A binder for this site on bacterial ribose 5-phosphate isomerase B faced a problem of mixed chemistry. The surface, formed by a helix, a strand and nearby loops, placed small and nonpolar residues beside charged and polar ones. Covering such a surface displaces water, so the favorable burial of hydrocarbon has to be balanced against the cost of leaving polar groups without partners.

The target sequence was: MTASTPETPAATAARPDGGSLLVAADHAGVELKRAVIDHLRQRGVDVRDLGPHDETSVDYPDYAHTLAGALHQGEAGRGVLICGTGVGMAMSANRWPGVRAVNCSDVYTCKMARLHNDANLLTLGARVVGLGLALELVDTFLDQPFEGGRHQRRVGKIDRAD

The starting design, a minibinder of 92 residues, was: GEEEVKELLKRVIIPVVILEADEVYTVNIVFDPDVKFTEEELLKIARAAIEKRYGKFKDPEAAIEEVLEIKPLDPNMIRVRLRLKKPEEIFQ

In silico complex, binder last:
């Protein structure tokens, strides 16, 4: 009997670009964050929860900068941020070179942000999207590959040189 | 030394360094709920995170000009804010 063939892991959404998927929220997003994390872990995604863990009021930029900073530092390849609308999370995260955060409330925008813009950070509004849509958005974000090609050059222009 | 810092970092989920203006570095340290750190340990973690991102200090003890803040943001996240001397003076 030859040595067993190593099992190729089923394609997990986080594996193609390396590392764990990072997830964080503010107090308005904690319940949705828990549901998203549970869903992703049931899919076999390696998720790292950066907090918070209860609904005590926090400042969303602290969590956006922590997650976006981790992406910028190369500690992970993708993340999800959740607050009331997701808008401020995206604003804060996009201050980091190499971070391409997108706030999505529809599947088409999320799909295109991955396909054409190589978005690496999805933001969600817990007061904007229901649970079913939120789960579909995170699945789309993780499963849709970047197309590359001409889009690579355009994405390279997003960050300004100082 | 370095072995002590390696053991401390095993208890950290992730340290994230944010460079602000005027040589101010914020380090957000994320850890599991049952983990506790002293202020001295938090400063060691913060210095190590800065070194990993920006390069080794010539003298880690002399690099910090002022500790601006050590603040729990959440039971699992502490913000350490440091003013360092100018980069040309402190990095190898």
């Amino acid at each position: 009997m030859t040595a067993s063939t190593p099992e190729t892991p089923a394609a997990t959404a986080a594996r193609p670009d390396g590392g764990s998927l990072l997830v964080a929220a503010d107090h308005a997003g904690v319940e949705l964050k828990r549901a998203v994390i549970d869903h992703l872990r049931q899919r076999g995604v390696d998720v790292r929860d950066l907090g918070p863990h209860d609904e005590t009021s926090v400042d969303y930029p602290d969590y956006a900068h922590t997650l976006a900073g981790a992406l910028h530092q190369g500690e992970a390849g993708r993340g999800v941020l959740i607050c009331g609308t997701g808008v401020g999370m995206a604003m804060s995260a996009n201050r980091w070179p190499g971070v391409r955060a997108v706030n999505c409330s529809d599947v088409y925008t999320c799909k295109m942000a991955r396909l054409h813009n190589d978005a690496n950070l999805l933001t969600l509004g817990a007061r904007v999207v229901g649970l079913g849509l939120a789960l579909e958005l995170v699945d789309t974000f993780l499963d849709q590959p970047f197309e590359g090609g001409r889009h690579q050059r355009r994405v390279g222009k997003i960050d300004r040189a100082d | 030394g370095e072995e002590e810092v390696k053991e401390l970092l095993k208890r950290v989920i992730i340290p994230v360094v944010i460079l602000e203006a005027d040589e101010v570095y914020t380090v957000n340290i994320v850890f599991d709920p049952d983990v506790k750190f002293t202020e001295e340990e938090l400063l060691k973690i913060a210095r190590a995170a800065i070194e990993k991102r920006y390069g080794k200090f010539k003298d880690p003890e002399a690099a910090i000009e002022e500790v601006l803040e050590i603040k729990p943001l959440d039971p699992n996240m502490i913000r350490v804010r440091l003013r360092l001397k100018k980069p040309e003076e402190i990095f190898q």

All structures described here were computed models of the binder with its target, and all outcomes were predictions drawn from them, not measurements. Each trial mutated the running best and was compared with it.

## Trial 1: R79Y

R79Y was expected to make little difference to binding. Arg79, on the binder's fourth strand, had formed a salt bridge with target Asp62, whereas tyrosine found no lasting partner. The bridge therefore seemed dispensable, perhaps because water solvated the two charges about as well as they satisfied each other. The starting design remained the running best.

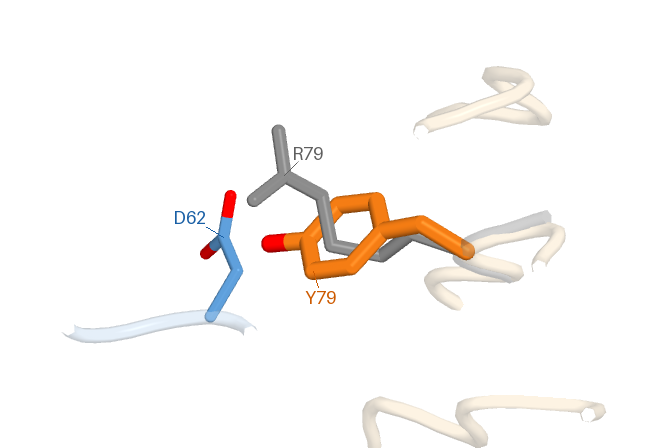
R79Y is shown with target Asp62, with the old side chain in gray, the new one in orange and the target in blue. The close-ups each come from a single predicted structure, whose polar contacts are dashed; some don't hold up in repeat predictions, and the text doesn't count them.

## Trial 2: V16L

Predicted binding stayed about level with V16L. On the binder's first strand, Val16 had rested against Thr66, Gly69 and Ala70 of the target helix, and leucine kept only the first two. Elsewhere, binder Ile13 gained a backbone hydrogen bond to target Arg48, while binder Pro33 and Arg53 met target His53 and Gln73, respectively. The interface apparently accommodated the longer side chain without profiting from it, and valine was retained.

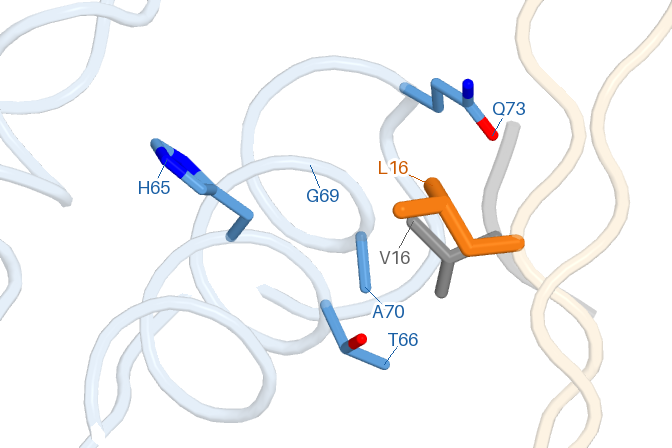
V16L is shown with target His65, Thr66, Gly69, Ala70 and Gln73.

## Trial 3: A49K and Q92L

Together, A49K and Q92L were expected to help. Ala49, on the binder's second helix, had made no steady contact, but the long, positive lysine formed a salt bridge with target Glu75. Binder Arg53 also settled against target Gln73. Position 92, at the binder's C terminus, engaged the target neither before nor after. The new charge pair was a plausible source of the gain, although this trial did not separate the mutations. Both were carried forward.

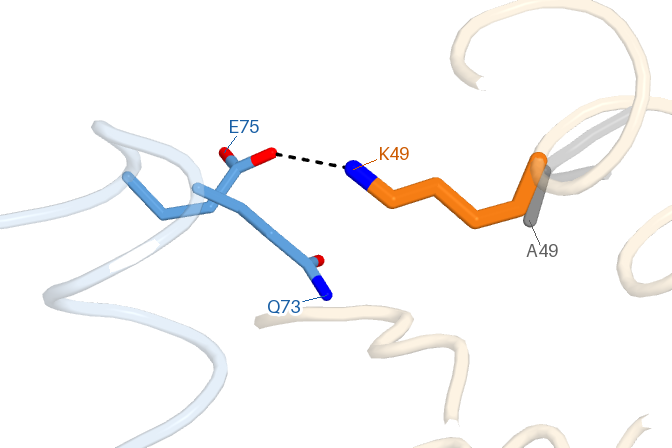
A49K appears with target Gln73 and Glu75, the old binder superimposed on the new pose.

## Trial 4: I13K and K49A

The combination of I13K and K49A was expected to hurt. Ile13, on the binder's first strand, had lain against target Arg48, while lysine instead hydrogen-bonded to the backbone of target Asp49. Restoring alanine at binder position 49 removed its bridge to target Glu75, though binder Lys52 took up that pairing. The new polar contacts apparently fell short of replacing the old interactions. Either mutation could have been responsible, and neither was kept.

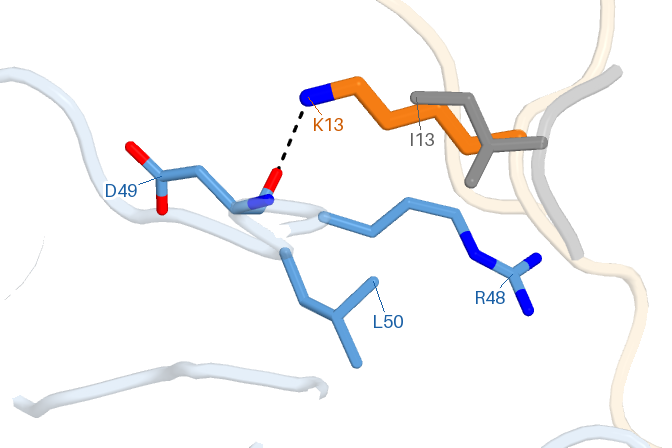
I13K is drawn with target Arg48, Asp49 and Leu50.

## Trial 5: V16A and K49Y

V16A with K49Y was expected to hurt greatly. The binder could not be placed reliably, so its new contacts were unknown. Alanine offered less surface than binder Val16 for covering target Thr66, Gly69 and Ala70, and tyrosine lacked the charge that had paired binder Lys49 with target Glu75. Either loss might have mattered, and the running best stood.

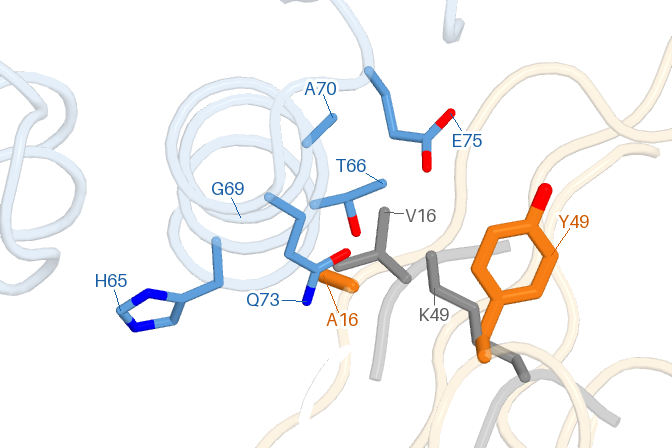
V16A and K49Y are shown with target His65, Thr66, Gly69, Ala70, Gln73 and Glu75.

## Trial 6: L19P

L19P was expected neither to help nor to hurt. Neither residue made a steady target contact from this position on the binder's first strand. Proline often disrupts strands because it restricts the backbone and lacks an amide hydrogen, but here it seemed tolerated. It was not adopted.

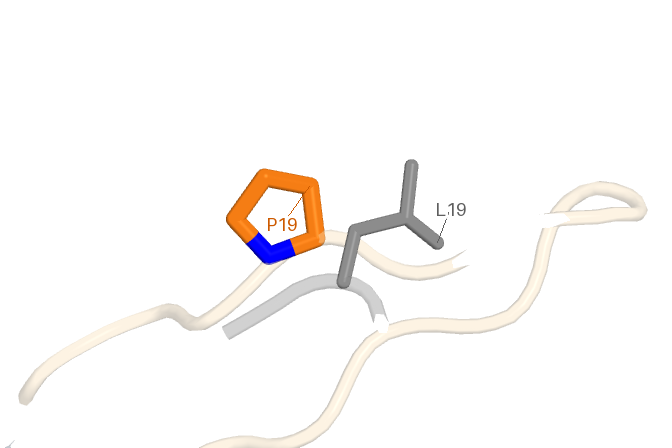
L19P is shown with no target residue near enough to draw.

## Trial 7: I13Y and K56L

Pairing I13Y with K56L was expected to hurt binding. Binder Ile13 had leaned on target Arg48, while Lys56, in a binder loop, had no lasting target partner. The mutant's placement was too uncertain for its contacts to be read. A bulky aromatic ring may have fitted poorly at position 13, but the two effects could not be separated, and both mutations were dropped.

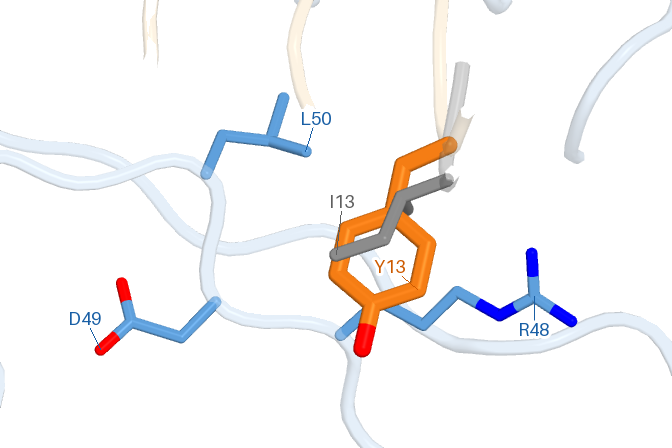
I13Y appears with target Arg48, Asp49 and Leu50.

## Trial 8: K56I

K56I was expected to help greatly, and the variant became the running best. Neither lysine nor isoleucine at this loop position touched the target steadily. Elsewhere, binder Ile14 and Asp74 lost their respective packing against target Leu22 and Pro52, and binder Asn76 lost a hydrogen bond to target His53. The contacts did not explain the gain, and an effect on the binder's own conformation was only a possibility.

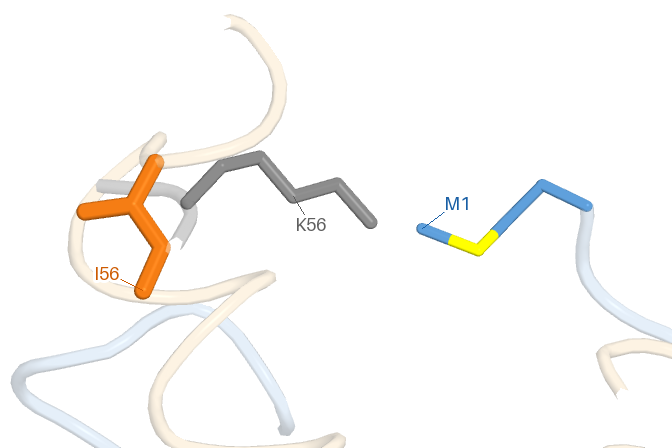
K56I is drawn with target Met1.

## Trial 9: L73N

L73N was expected to hurt severely. Leu73, on the binder's third strand, had packed against target Asp62, and asparagine replaced that packing with a hydrogen bond. Binder Ile14 also shifted from target Glu75 to Leu22 and Ala70. An interface hydrogen bond must compensate for bonds lost to water, so this one may have been worth less than leucine's nonpolar bulk. Leucine stayed.

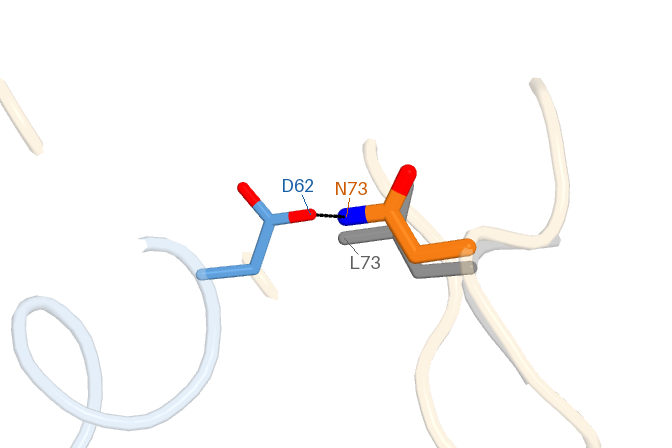
L73N is shown with target Asp62.

## Trial 10: K49M and R79L

A large loss of binding was expected from K49M with R79L. Binder Lys49 and Arg79 had formed salt bridges with target Glu75 and Asp62, respectively. Both replacements were uncharged, and no trustworthy arrangement of the complex emerged. The earlier tolerance of R79Y pointed toward position 49, but leucine at 79 or the combined loss of charge could also have been responsible. Neither mutation was kept.

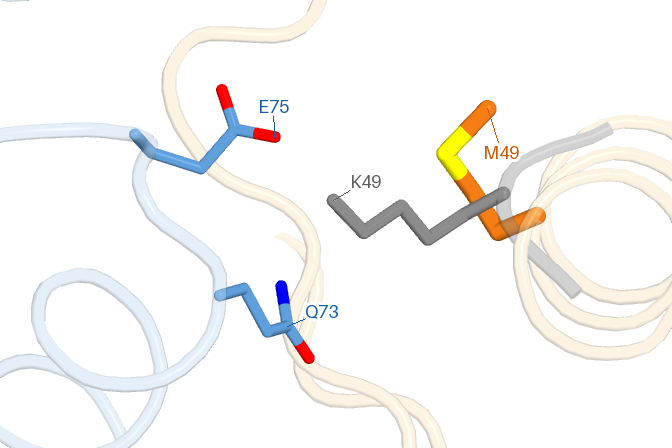
K49M appears with target Gln73 and Glu75.

## Trial 11: I13T

The mutation I13T was expected to hurt by a wide margin. Threonine still touched target Arg48, but the backbone hydrogen bond to that residue disappeared. Binder Ile14 also lost contact with target Glu75, while binder Asp74 regained target Pro52. Threonine branches like isoleucine but is smaller and carries a hydroxyl, which suggested that nonpolar character mattered here. The running best was unchanged.

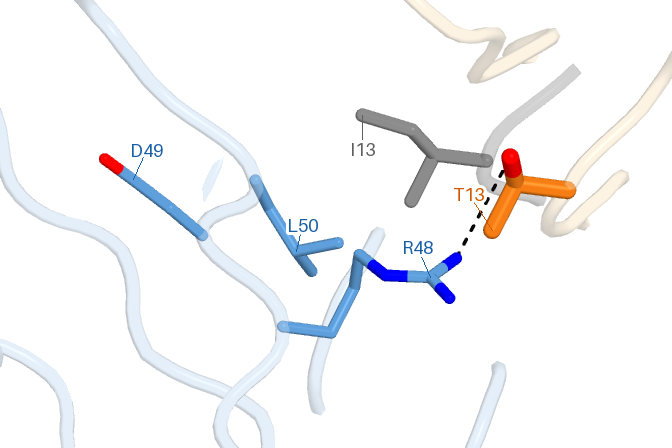
I13T is drawn with target Arg48, Asp49 and Leu50.

## Trial 12: K52W

Binding was expected to suffer with K52W. Lys52, on the binder's second helix, had no steady target contact in the running best, and tryptophan only grazed target Glu75. Removing a positive charge near that glutamate, or exposing a large ring to water, might have carried a cost, although the contacts did not settle the matter. Lysine was retained.

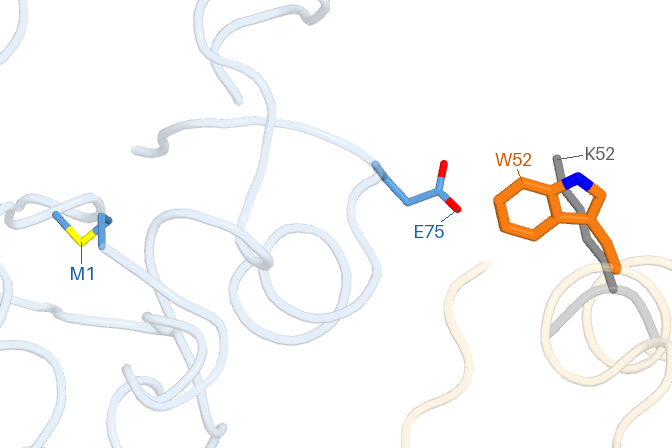
K52W is shown with target Met1 and Glu75.

## Trial 13: E23G

E23G was expected to hurt substantially and was set aside. This binder loop position made no lasting target contact with either residue, so the interface offered no explanation. Glycine allows the backbone much more freedom and may have loosened the binder's fold.

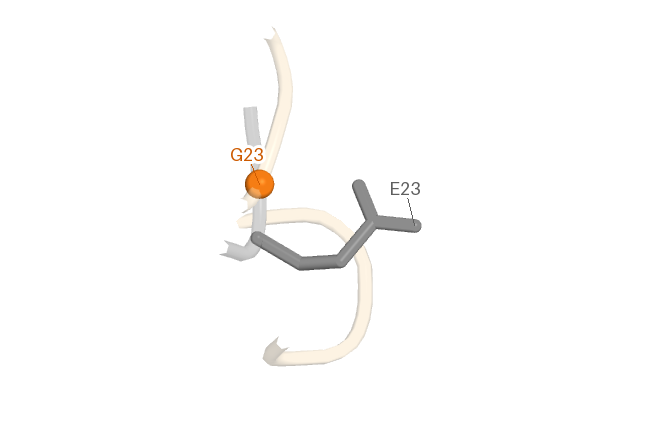
E23G is shown without target residues, none being close enough to draw.

## Trial 14: D74S

D74S was expected to help, and it joined the running best. On the binder's third strand, aspartate and serine both packed against target Tyr63 and hydrogen-bonded to it, so the contacts alone did not account for the gain. One interpretation was that a small, neutral hydroxyl kept the bond while costing less to remove from water than a carboxylate.

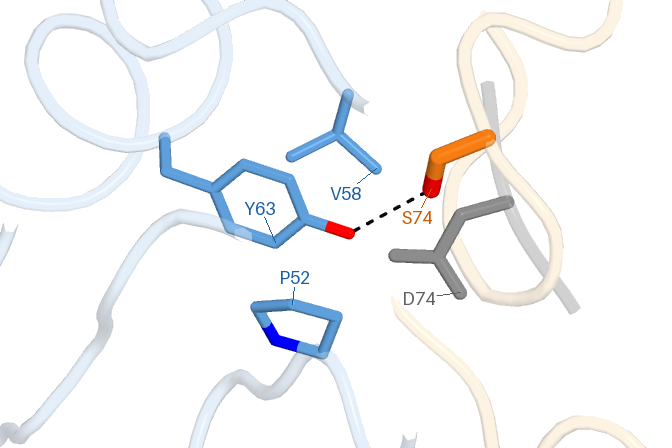
D74S appears with target Pro52, Val58 and Tyr63.

## Trial 15: I13V

No appreciable change in binding was expected from I13V. Valine lay against target Arg48 just as binder Ile13 had. Because valine is nearly the same size and shape as threonine, this result suggested that I13T had suffered more from polarity than from lost bulk. Isoleucine remained in place.

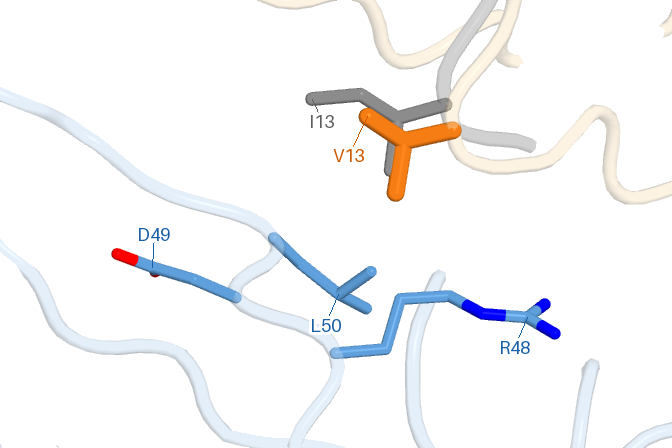
I13V is drawn with target Arg48, Asp49 and Leu50.

## What the predictions favored

The overall best was the design from trial 14, carrying A49K, K56I, D74S and Q92L. It was predicted to bind far better than the start, and its interface was modelled with confidence.

Its sequence was: GEEEVKELLKRVIIPVVILEADEVYTVNIVFDPDVKFTEEELLKIARAKIEKRYGIFKDPEAAIEEVLEIKPLSPNMIRVRLRLKKPEEIFL

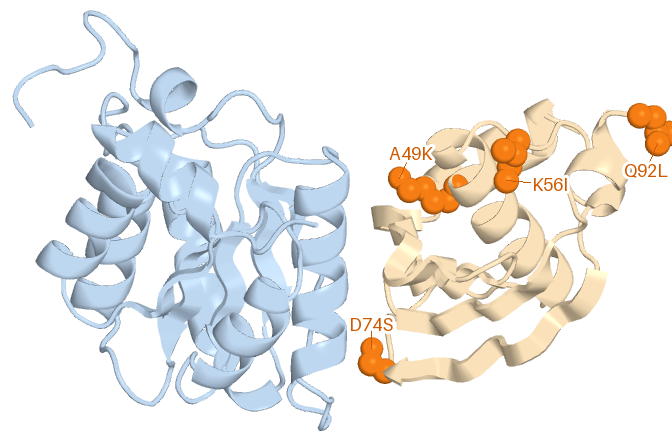
The whole final complex is shown with the target in pale blue, the binder in pale orange and the side chains that differ from the start as orange spheres.

The binder's first strand carried much of this interface. Ile13, Ile14 and Ile18 met target Arg48, Glu75 and His65, respectively, Val16 covered target Thr66, Gly69 and Ala70, and the Val17 backbone bonded to target Gln73. Binder Val30 and Met77 added packing against target Leu50 and the target helix, while binder Asn28 and Asn76 supplied hydrogen bonds.

The predictions favored a branched nonpolar residue at binder position 13, valine or leucine at 16, and leucine at 73 against target Asp62. They also favored a neutral hydroxyl at 74 beside target Tyr63 and, on the evidence of paired mutations only, a positive charge at 49 opposite target Glu75. Without steady target contacts, isoleucine at 56 and glutamate at 23 were still strongly preferred to the residues they were compared with alone. The predictions argued against polar replacements at 13 and 73, tryptophan at 52, glycine at 23, and removing the charges at 49 and 79 together.